# Mutations in a nanobody designed against a ubiquinol-cytochrome c chaperone domain-containing protein

The target was a ubiquinol-cytochrome c chaperone domain-containing protein from unclassified Alphaproteobacteria.

Target sequence: MFAFLSKQGRQRTKAARGLYATVMGASRNPAFFSVYNVPDTVEGRFEVLAMHGGVLVNRLSSPEMGSEGIKLAQAFFDVMFRDLDWSLREMGIGDLGVPRRVKKMMSAFKGRAVAYDEALKSGAGDVKHALIRNMYGMAQEISSSKLDMMVSYMQECAKKLADIELADFQQGKVILPELKLPEELDKNTKEECEENGSKEAA

Starting nanobody, numbered sequentially: EVQLVESGGGVVQPGGSLRLSCVASRIDVGFKLMAWYRQTPGNQRDWLATITLVGRTFYADSVKGRFTVSRDNAKNTVYLQMNSLRPEDTALYYCRDIGSNYWGQGTLVTVSS

Structure prediction before any mutation:
Amino acid sequence: MFAFLSKQGRQRTKAARGLYATVMGASRNPAFFSVYNVPDTVEGRFEVLAMHGGVLVNRLSSPEMGSEGIKLAQAFFDVMFRDLDWSLREMGIGDLGVPRRVKKMMSAFKGRAVAYDEALKSGAGDVKHALIRNMYGMAQEISSSKLDMMVSYMQECAKKLADIELADFQQGKVILPELKLPEELDKNTKEECEENGSKEAA
Amino acid sequence: EVQLVESGGGVVQPGGSLRLSCVASRIDVGFKLMAWYRQTPGNQRDWLATITLVGRTFYADSVKGRFTVSRDNAKNTVYLQMNSLRPEDTALYYCRDIGSNYWGQGTLVTVSS
């Protein structure tokens, strides 16, 4: 009886590690920082991770995922913050300061997950406002077209996750969309056309 | 180590209300999957309600619409608001951090006419 609960706990943690590896991999895409202007700081990197992790936690916590979904969401959260705790210590932050910083990050993650869930249910305008507040701040150093692509990306993350069944999550399997490049290919095409003169339509 | 202390139980008439409290130490209830259970003599503990990391709540059919789980992170406390109490709600009520094997001693609720 109790041995089966321990085995289920180990399997759940293994699944959570698999989910976290994919979420972390997606969050490390350099385009978030170099193309979409998320600040390439510890804070900015956390915000991208929190966005991906938040959408996943919200999916796992949905009614159709049941009690096993919410247990997996908790395991994912625990895996994420165990890793972030270790990362802070590896960066040389004093051991006495790490628990306080991790608690602040945990609180921030909860707030992000709730905010992104509410925004995604309301629509693109609210998603845009949540991204500005959480990733870019009031200075907003991102073009409107790039920001709209980030909104679309976040909506696609939620959509892709909604199609994944509990059994796949329990195997540590999650699929996230690719982050699309902006109209730079179109700009390069326009620049080639401008070199050739008058072919650009108005 | 981890301690969960339930309180707020008592004797009420059918249709009455009670609010149970669960004060935690050595864990932060705001970051845990917290739940309420109840137990009658000779029976296993029955799950009643859960509050998740992100504040979503889930209820057993037997208490849905009558019971509400909530928490106050500043007081490190989880609550169970029980309304429209029935004699069959008479039980010993426990809170639990689902990820751990820690239980309190419970708080007794008696609903009798």

All structures and binding effects are model predictions, and experiments might show otherwise.

1. Following F31L/T52E/V54T, predicted binding fell sharply from that of the starting design, the initial reference. No reliable complex was obtained. In the reference, binder F31 in CDR1 lay against target F77, K103, M106, S107 and K110. In CDR2, T52 met target I70, while V54 only grazed the surface. Losing the ring or bringing a charge to I70 could each have been costly.

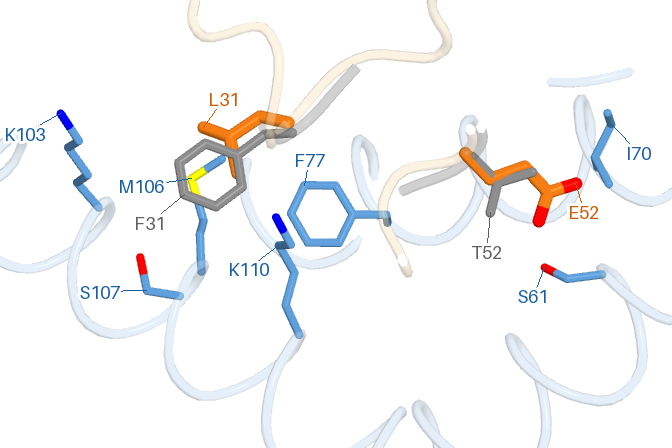
F31L and T52E laid onto the reference pose near target I70, F77 and M106, with old side chains gray, new ones orange and target residues blue. Here and below, any dashes link polar atoms that lie close in one sampled model; only those that persist from model to model count as bonds in the text.

2. The predicted effect of L33I/L53I/R56L on affinity was strongly detrimental, and the binding mode became uncertain. Binder L33 (CDR1) had rested on target I70, K71 and Q74, and L53 (CDR2) on F77 and K110. Isoleucine branches nearer the backbone and may have fitted these sites poorly. Leucine at 56 also could not replace arginine's hydrogen bond to the target S61 backbone.

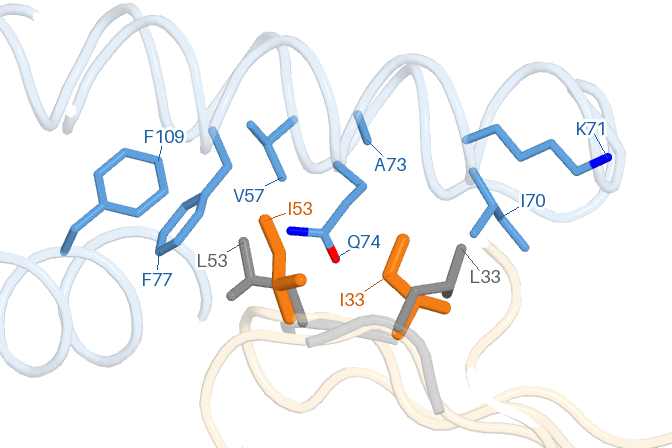
L33I and L53I with target I70, K71, Q74 and F77.

3. The model suggested that D28H/F31L/R56V left affinity far lower than before, with no dependable pose. The mutations removed the CDR1 carboxylate that paired with target K103, the F31 ring, and the arginine that reached target S61 and P63. Their individual costs could not be separated.

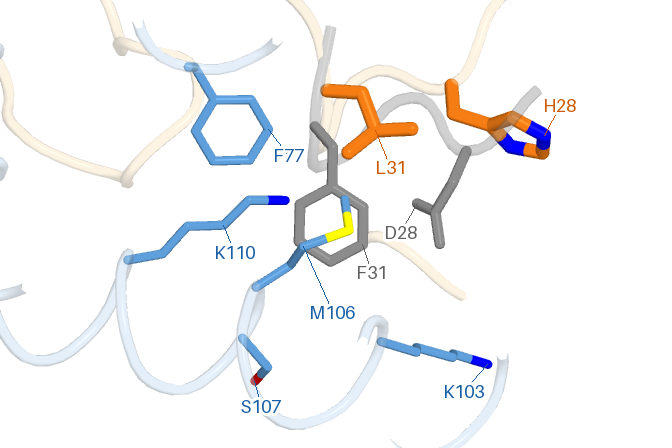
F31L and D28H with target F77, K103, M106 and K110.

4. The binder with K32R/S100G was predicted to outbind the reference and replaced it. In CDR1, K32 had only brushed target Q74, whereas R32 formed a salt bridge with target D78. Position 100 in CDR3 made no lasting contact as serine or glycine. The new ion pair was the likelier explanation, although glycine could have altered the loop.

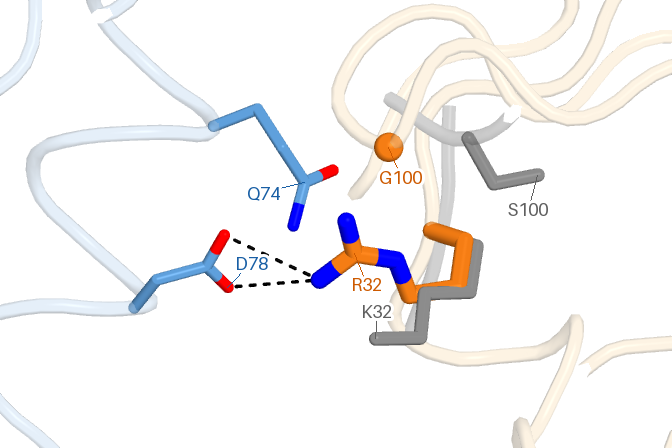
K32R and S100G with target Q74 and D78.

5. Following L33F/T52I/L53V, modelled binding was greatly reduced, and the variant could not be placed reliably. Binder L33 and T52 had both contacted target I70, so enlarging them together may have crowded that spot. Valine also shortened the side chain at 53 that had reached target F77.

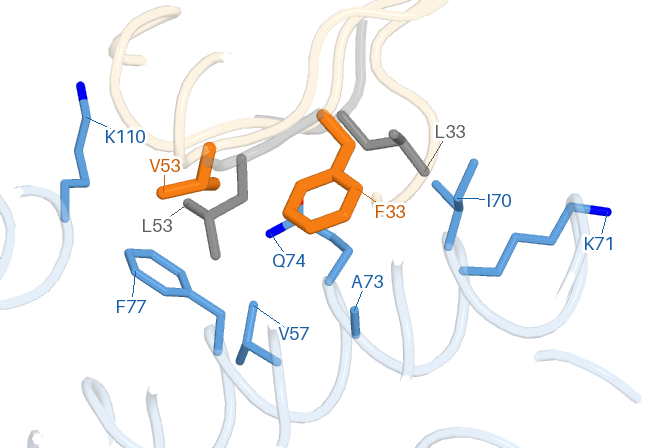
L33F and L53V with target I70, K71, Q74 and F77.

6. The computed effect of G30S/L53R/N101K on affinity was severely detrimental, leaving no credible pose. Binder G30 (CDR1) had hydrogen-bonded to target K110 through its backbone, an arrangement that a side chain might disturb. L53R put a positive charge where leucine had met target F77, near K110. N101 (CDR3) had held no persistent contact.

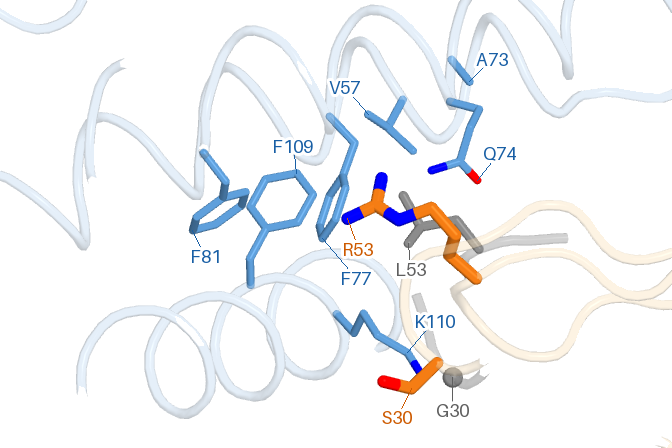
L53R and G30S laid onto the reference pose near target Q74, F77 and K110.

7. The model indicated that T52I/R56L/F58M left affinity much lower, without a well-defined complex. All the mutations lay in CDR2, where T52 had contacted target I70, F58 had touched P63, and R56 had hydrogen-bonded to the S61 backbone. Exchanging polar groups for hydrophobic ones, and a rigid ring for a flexible chain, apparently did not suit this surface.

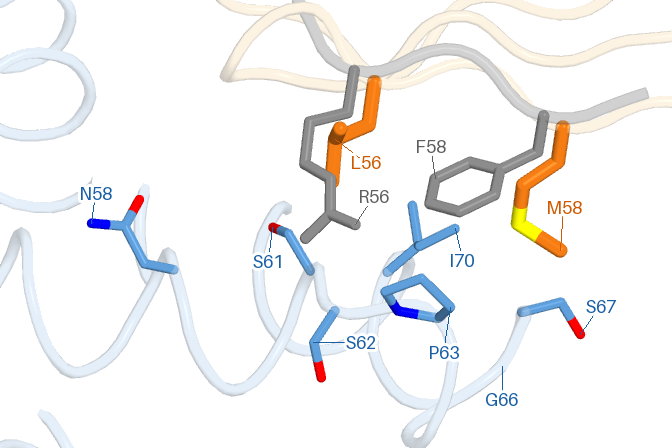
R56L and F58M with target S61, P63 and I70.

8. The binder with R32K/L33A/I98T was expected to outbind the reference and took its place. The restored K32 now paired with target D78, so arginine was not required for that bridge. A33 gave up leucine's side-chain packing but kept the backbone hydrogen bond to target Q74. In CDR3, T98 met target K71 as isoleucine had. These contacts did not explain the gain.

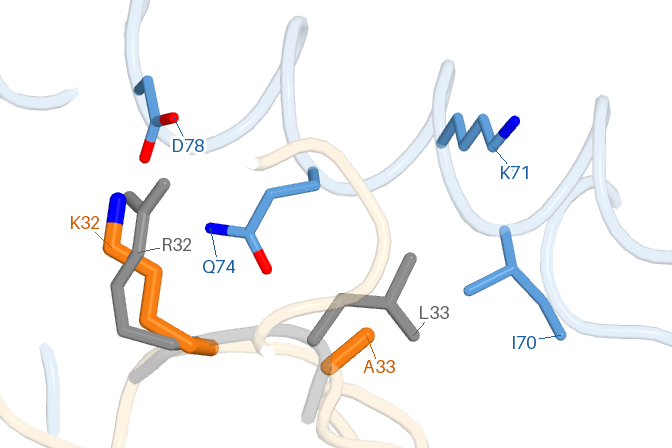
L33A and R32K with target I70, K71, Q74 and D78.

9. Following F31D/K32S, predicted binding dropped steeply. Binder D31 formed salt bridges with target K103 and K110, still touched F77 and M106, and kept its backbone bond to Q74. S32, however, lost the bridge to target D78. The new ion pairs apparently could not offset the combined loss of that bridge and the ring's broad nonpolar surface.

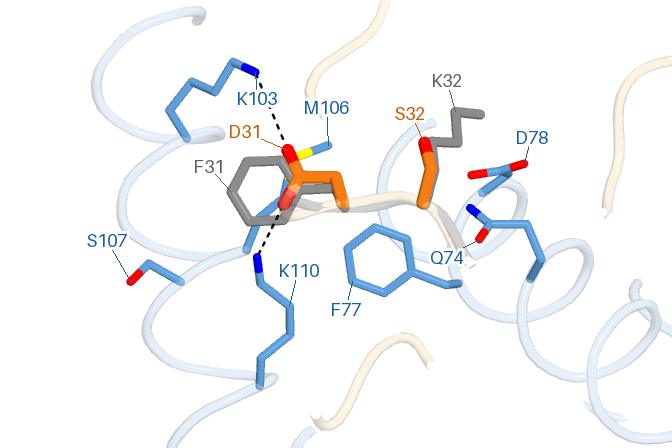
F31D and K32S with target F77, D78, K103, M106 and K110.

10. The predicted effect of A33L/V54L/F58L on affinity was beneficial, and this variant became the reference. Binder L33 regained packing against target I70, K71 and Q74. Where V54 had barely reached the target, the longer L54 settled against V57, K110 and A113. L58 kept target I70 but gave up P63. The unchanged L53 gained packing and a backbone hydrogen bond with target K110, and R56 no longer lay near the like charge of target K121. Fuller nonpolar packing plausibly helped, though no mutation was tested alone.

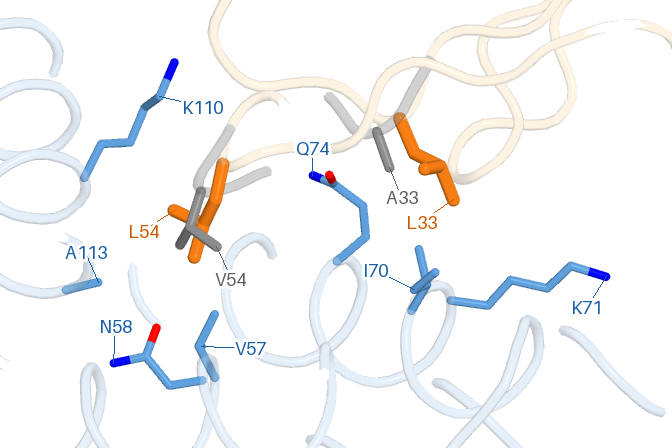
V54L and A33L with target V57, I70, K71, Q74, K110 and A113.

11. The model suggested that L33V/L58F/Y102R left affinity lower than before. The shorter V33 kept target I70 and the backbone bond to Q74 but no longer packed against K71 or Q74. F58 recovered target P63, and R56 gained a salt bridge with target D117 while again approaching K121. Position 102 (CDR3) still had no lasting contact. Binder L53 lost its hold on target K110, reversing a change seen in the preceding variant, which may have contributed.

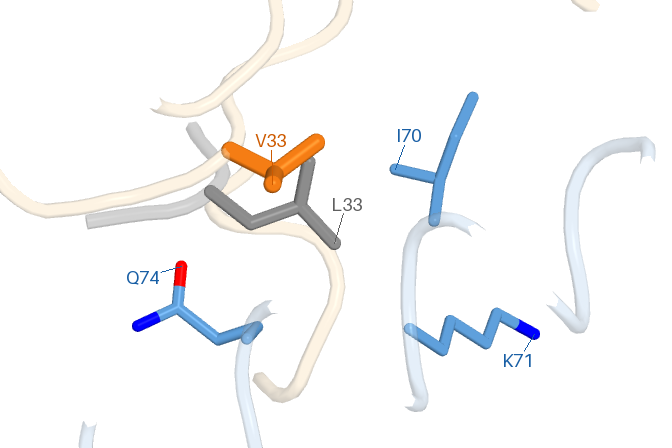
L33V with target I70, K71 and Q74.

12. The binder with L53W/L54F/Y102P was predicted to fall far short of the reference and had no trustworthy pose. Adjacent aromatic rings may have been too bulky for the space the leucines had filled beside target V57, F77, K110 and A113. Y102 had no stable contact, but proline could have distorted CDR3.

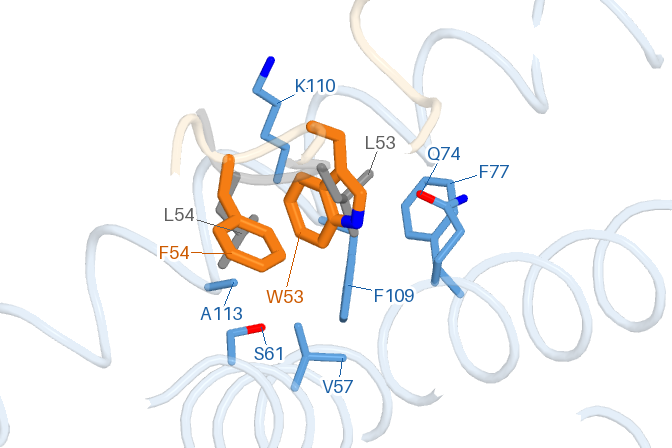
L53W and L54F with target V57, F77, K110 and A113.

13. Following G30N/L53A/T98S, computed binding was much weaker. Binder N30 added a side-chain hydrogen bond to target K110. A53 still touched target F77 and made backbone bonds to Q74 and K110, but no longer packed against K110. S98 lost threonine's faint contact with target K71. Elsewhere, F31 lost its backbone bond to target Q74 and L33 left I70 and K71, while R56 and L58 gained contacts. The binder appeared to have shifted at the expense of CDR1.

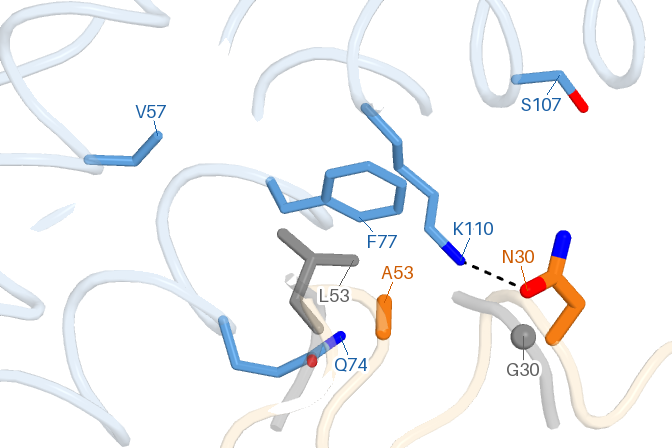
L53A and G30N with target Q74, F77 and K110.

14. The expected effect of F31V/N101F/Y102F on affinity was strongly detrimental. Binder V31 retained target F77, M106 and the Q74 backbone bond but fell short of K103, S107 and K110. The D28 bridge to target K103 and the L53 backbone bond to K110 also disappeared. F101 packed against target F4 and L5, replacing the hydrogen bond that N101 made to the F4 backbone in this reference, and F102 made no steady contact. Valine was probably too small to replace the ring.

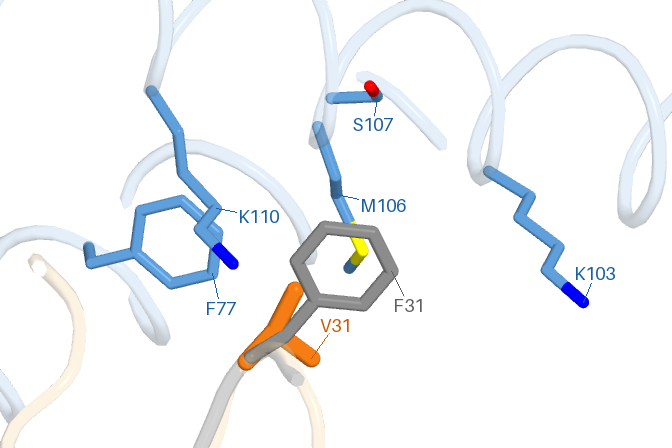
F31V with target F77, K103, M106, S107 and K110.

15. The model indicated that G30R/L53I/L54R left affinity far lower, and it found no convincing pose. Binder G30, L53 and L54 had all contacted target K110. The arginines would have brought positive charge close to that lysine, one of them at a largely nonpolar site beside target V57 and A113, while isoleucine reshaped the side chain facing F77.

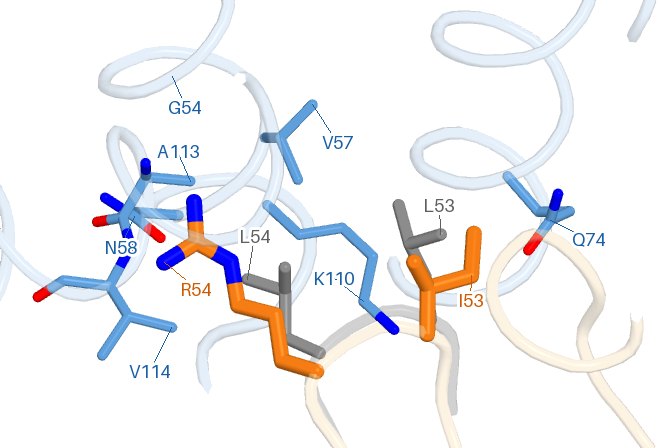
L54R and L53I laid onto the reference pose near target V57, Q74, K110 and A113.

16. The binder with K32Y/L33I/N101F was predicted to underperform the reference by a wide margin. In this reference K32 only skimmed target Q74 and D78, and Y32 did likewise without a complementary charge. I33 kept target I70 and the Q74 backbone bond but lost packing on K71 and Q74. F101 traded the bond to target F4 for contact with F2, and L53 lost its backbone bond to target K110. Several small losses may have added up.

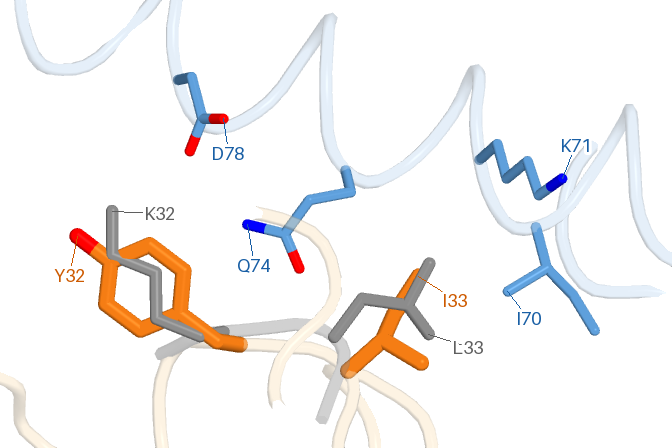
L33I and K32Y with target I70, K71, Q74 and D78.

17. Following D28L/F31I/L53Y, predicted binding was greatly reduced, and no reliable complex emerged. Leucine at 28 could not pair with target K103. The other mutations made one side chain smaller and the other larger where both had met target F77 and K110, probably spoiling their joint fit.

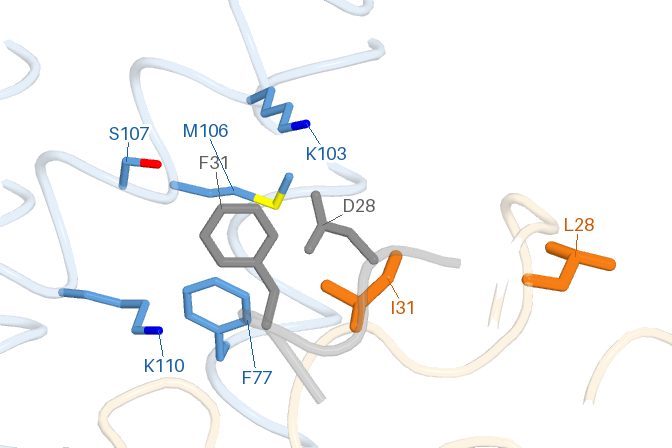
F31I and D28L laid onto the reference pose near target F77, K103, M106 and K110.

18. The modelled effect of T52D/L53Y on affinity was severely detrimental. Binder D52 stayed against target I70, placing a charge beside a hydrophobic side chain. Y53 kept target F77 and K110 and added packing and a backbone bond with Q74, while R56 and L58 gained contacts with target S61 and S67, respectively. However, L33 lost target I70, and L54 lost V57 and A113. The variant seemed to gain contacts by displacing the neighbouring leucines.

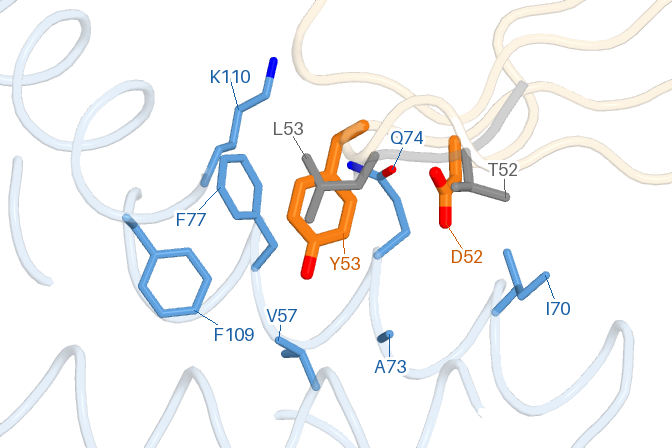
L53Y and T52D with target I70, Q74, F77 and K110.

The best design was variant 10, which carried V54L/F58L/I98T/S100G relative to the start, with K32 and L33 restored. Its interface was modelled with confidence, and its predicted binding was far stronger than that of the starting nanobody.

Final sequence: EVQLVESGGGVVQPGGSLRLSCVASRIDVGFKLMAWYRQTPGNQRDWLATITLLGRTLYADSVKGRFTVSRDNAKNTVYLQMNSLRPEDTALYYCRDTGGNYWGQGTLVTVSS

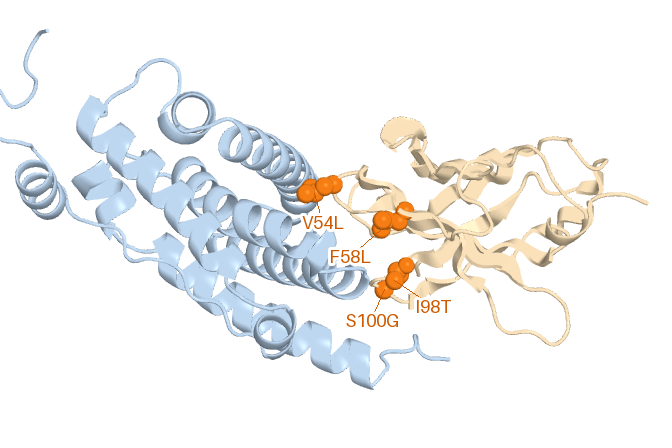
The final complex, with the target pale blue, the binder pale orange and side chains that differ from the start shown as orange spheres.

On this largely helical target surface, the predictions favored nonpolar side chains of well-matched size, supported by backbone hydrogen bonds. Because mutations always came in groups, each positional preference is an inference. Binder F31 and L53 appeared central, both meeting target F77 and K110, with the ring also covering K103, M106 and S107. Every variant that replaced either was predicted to bind far more weakly. Leucine was also favored at 54, against target V57 and A113, and at 33 and 58, against I70. Position 33 was less strict, since alanine appeared in an improved variant.

Around this core, the predictions favored an acidic residue at binder position 28 for target K103, glycine at 30 beside K110, and lysine or arginine at 32 near D78. They also favored the small, neutral T52 against target I70, R56 for the S61 backbone and N101 for the F4 backbone. They argued against aromatic rings at 53 or 54, β-branched residues at 31, 33 or 53, acidic residues at 52, and added positive charge near target K110. New salt bridges or hydrogen bonds did not rescue predicted binding in variants that lost core packing.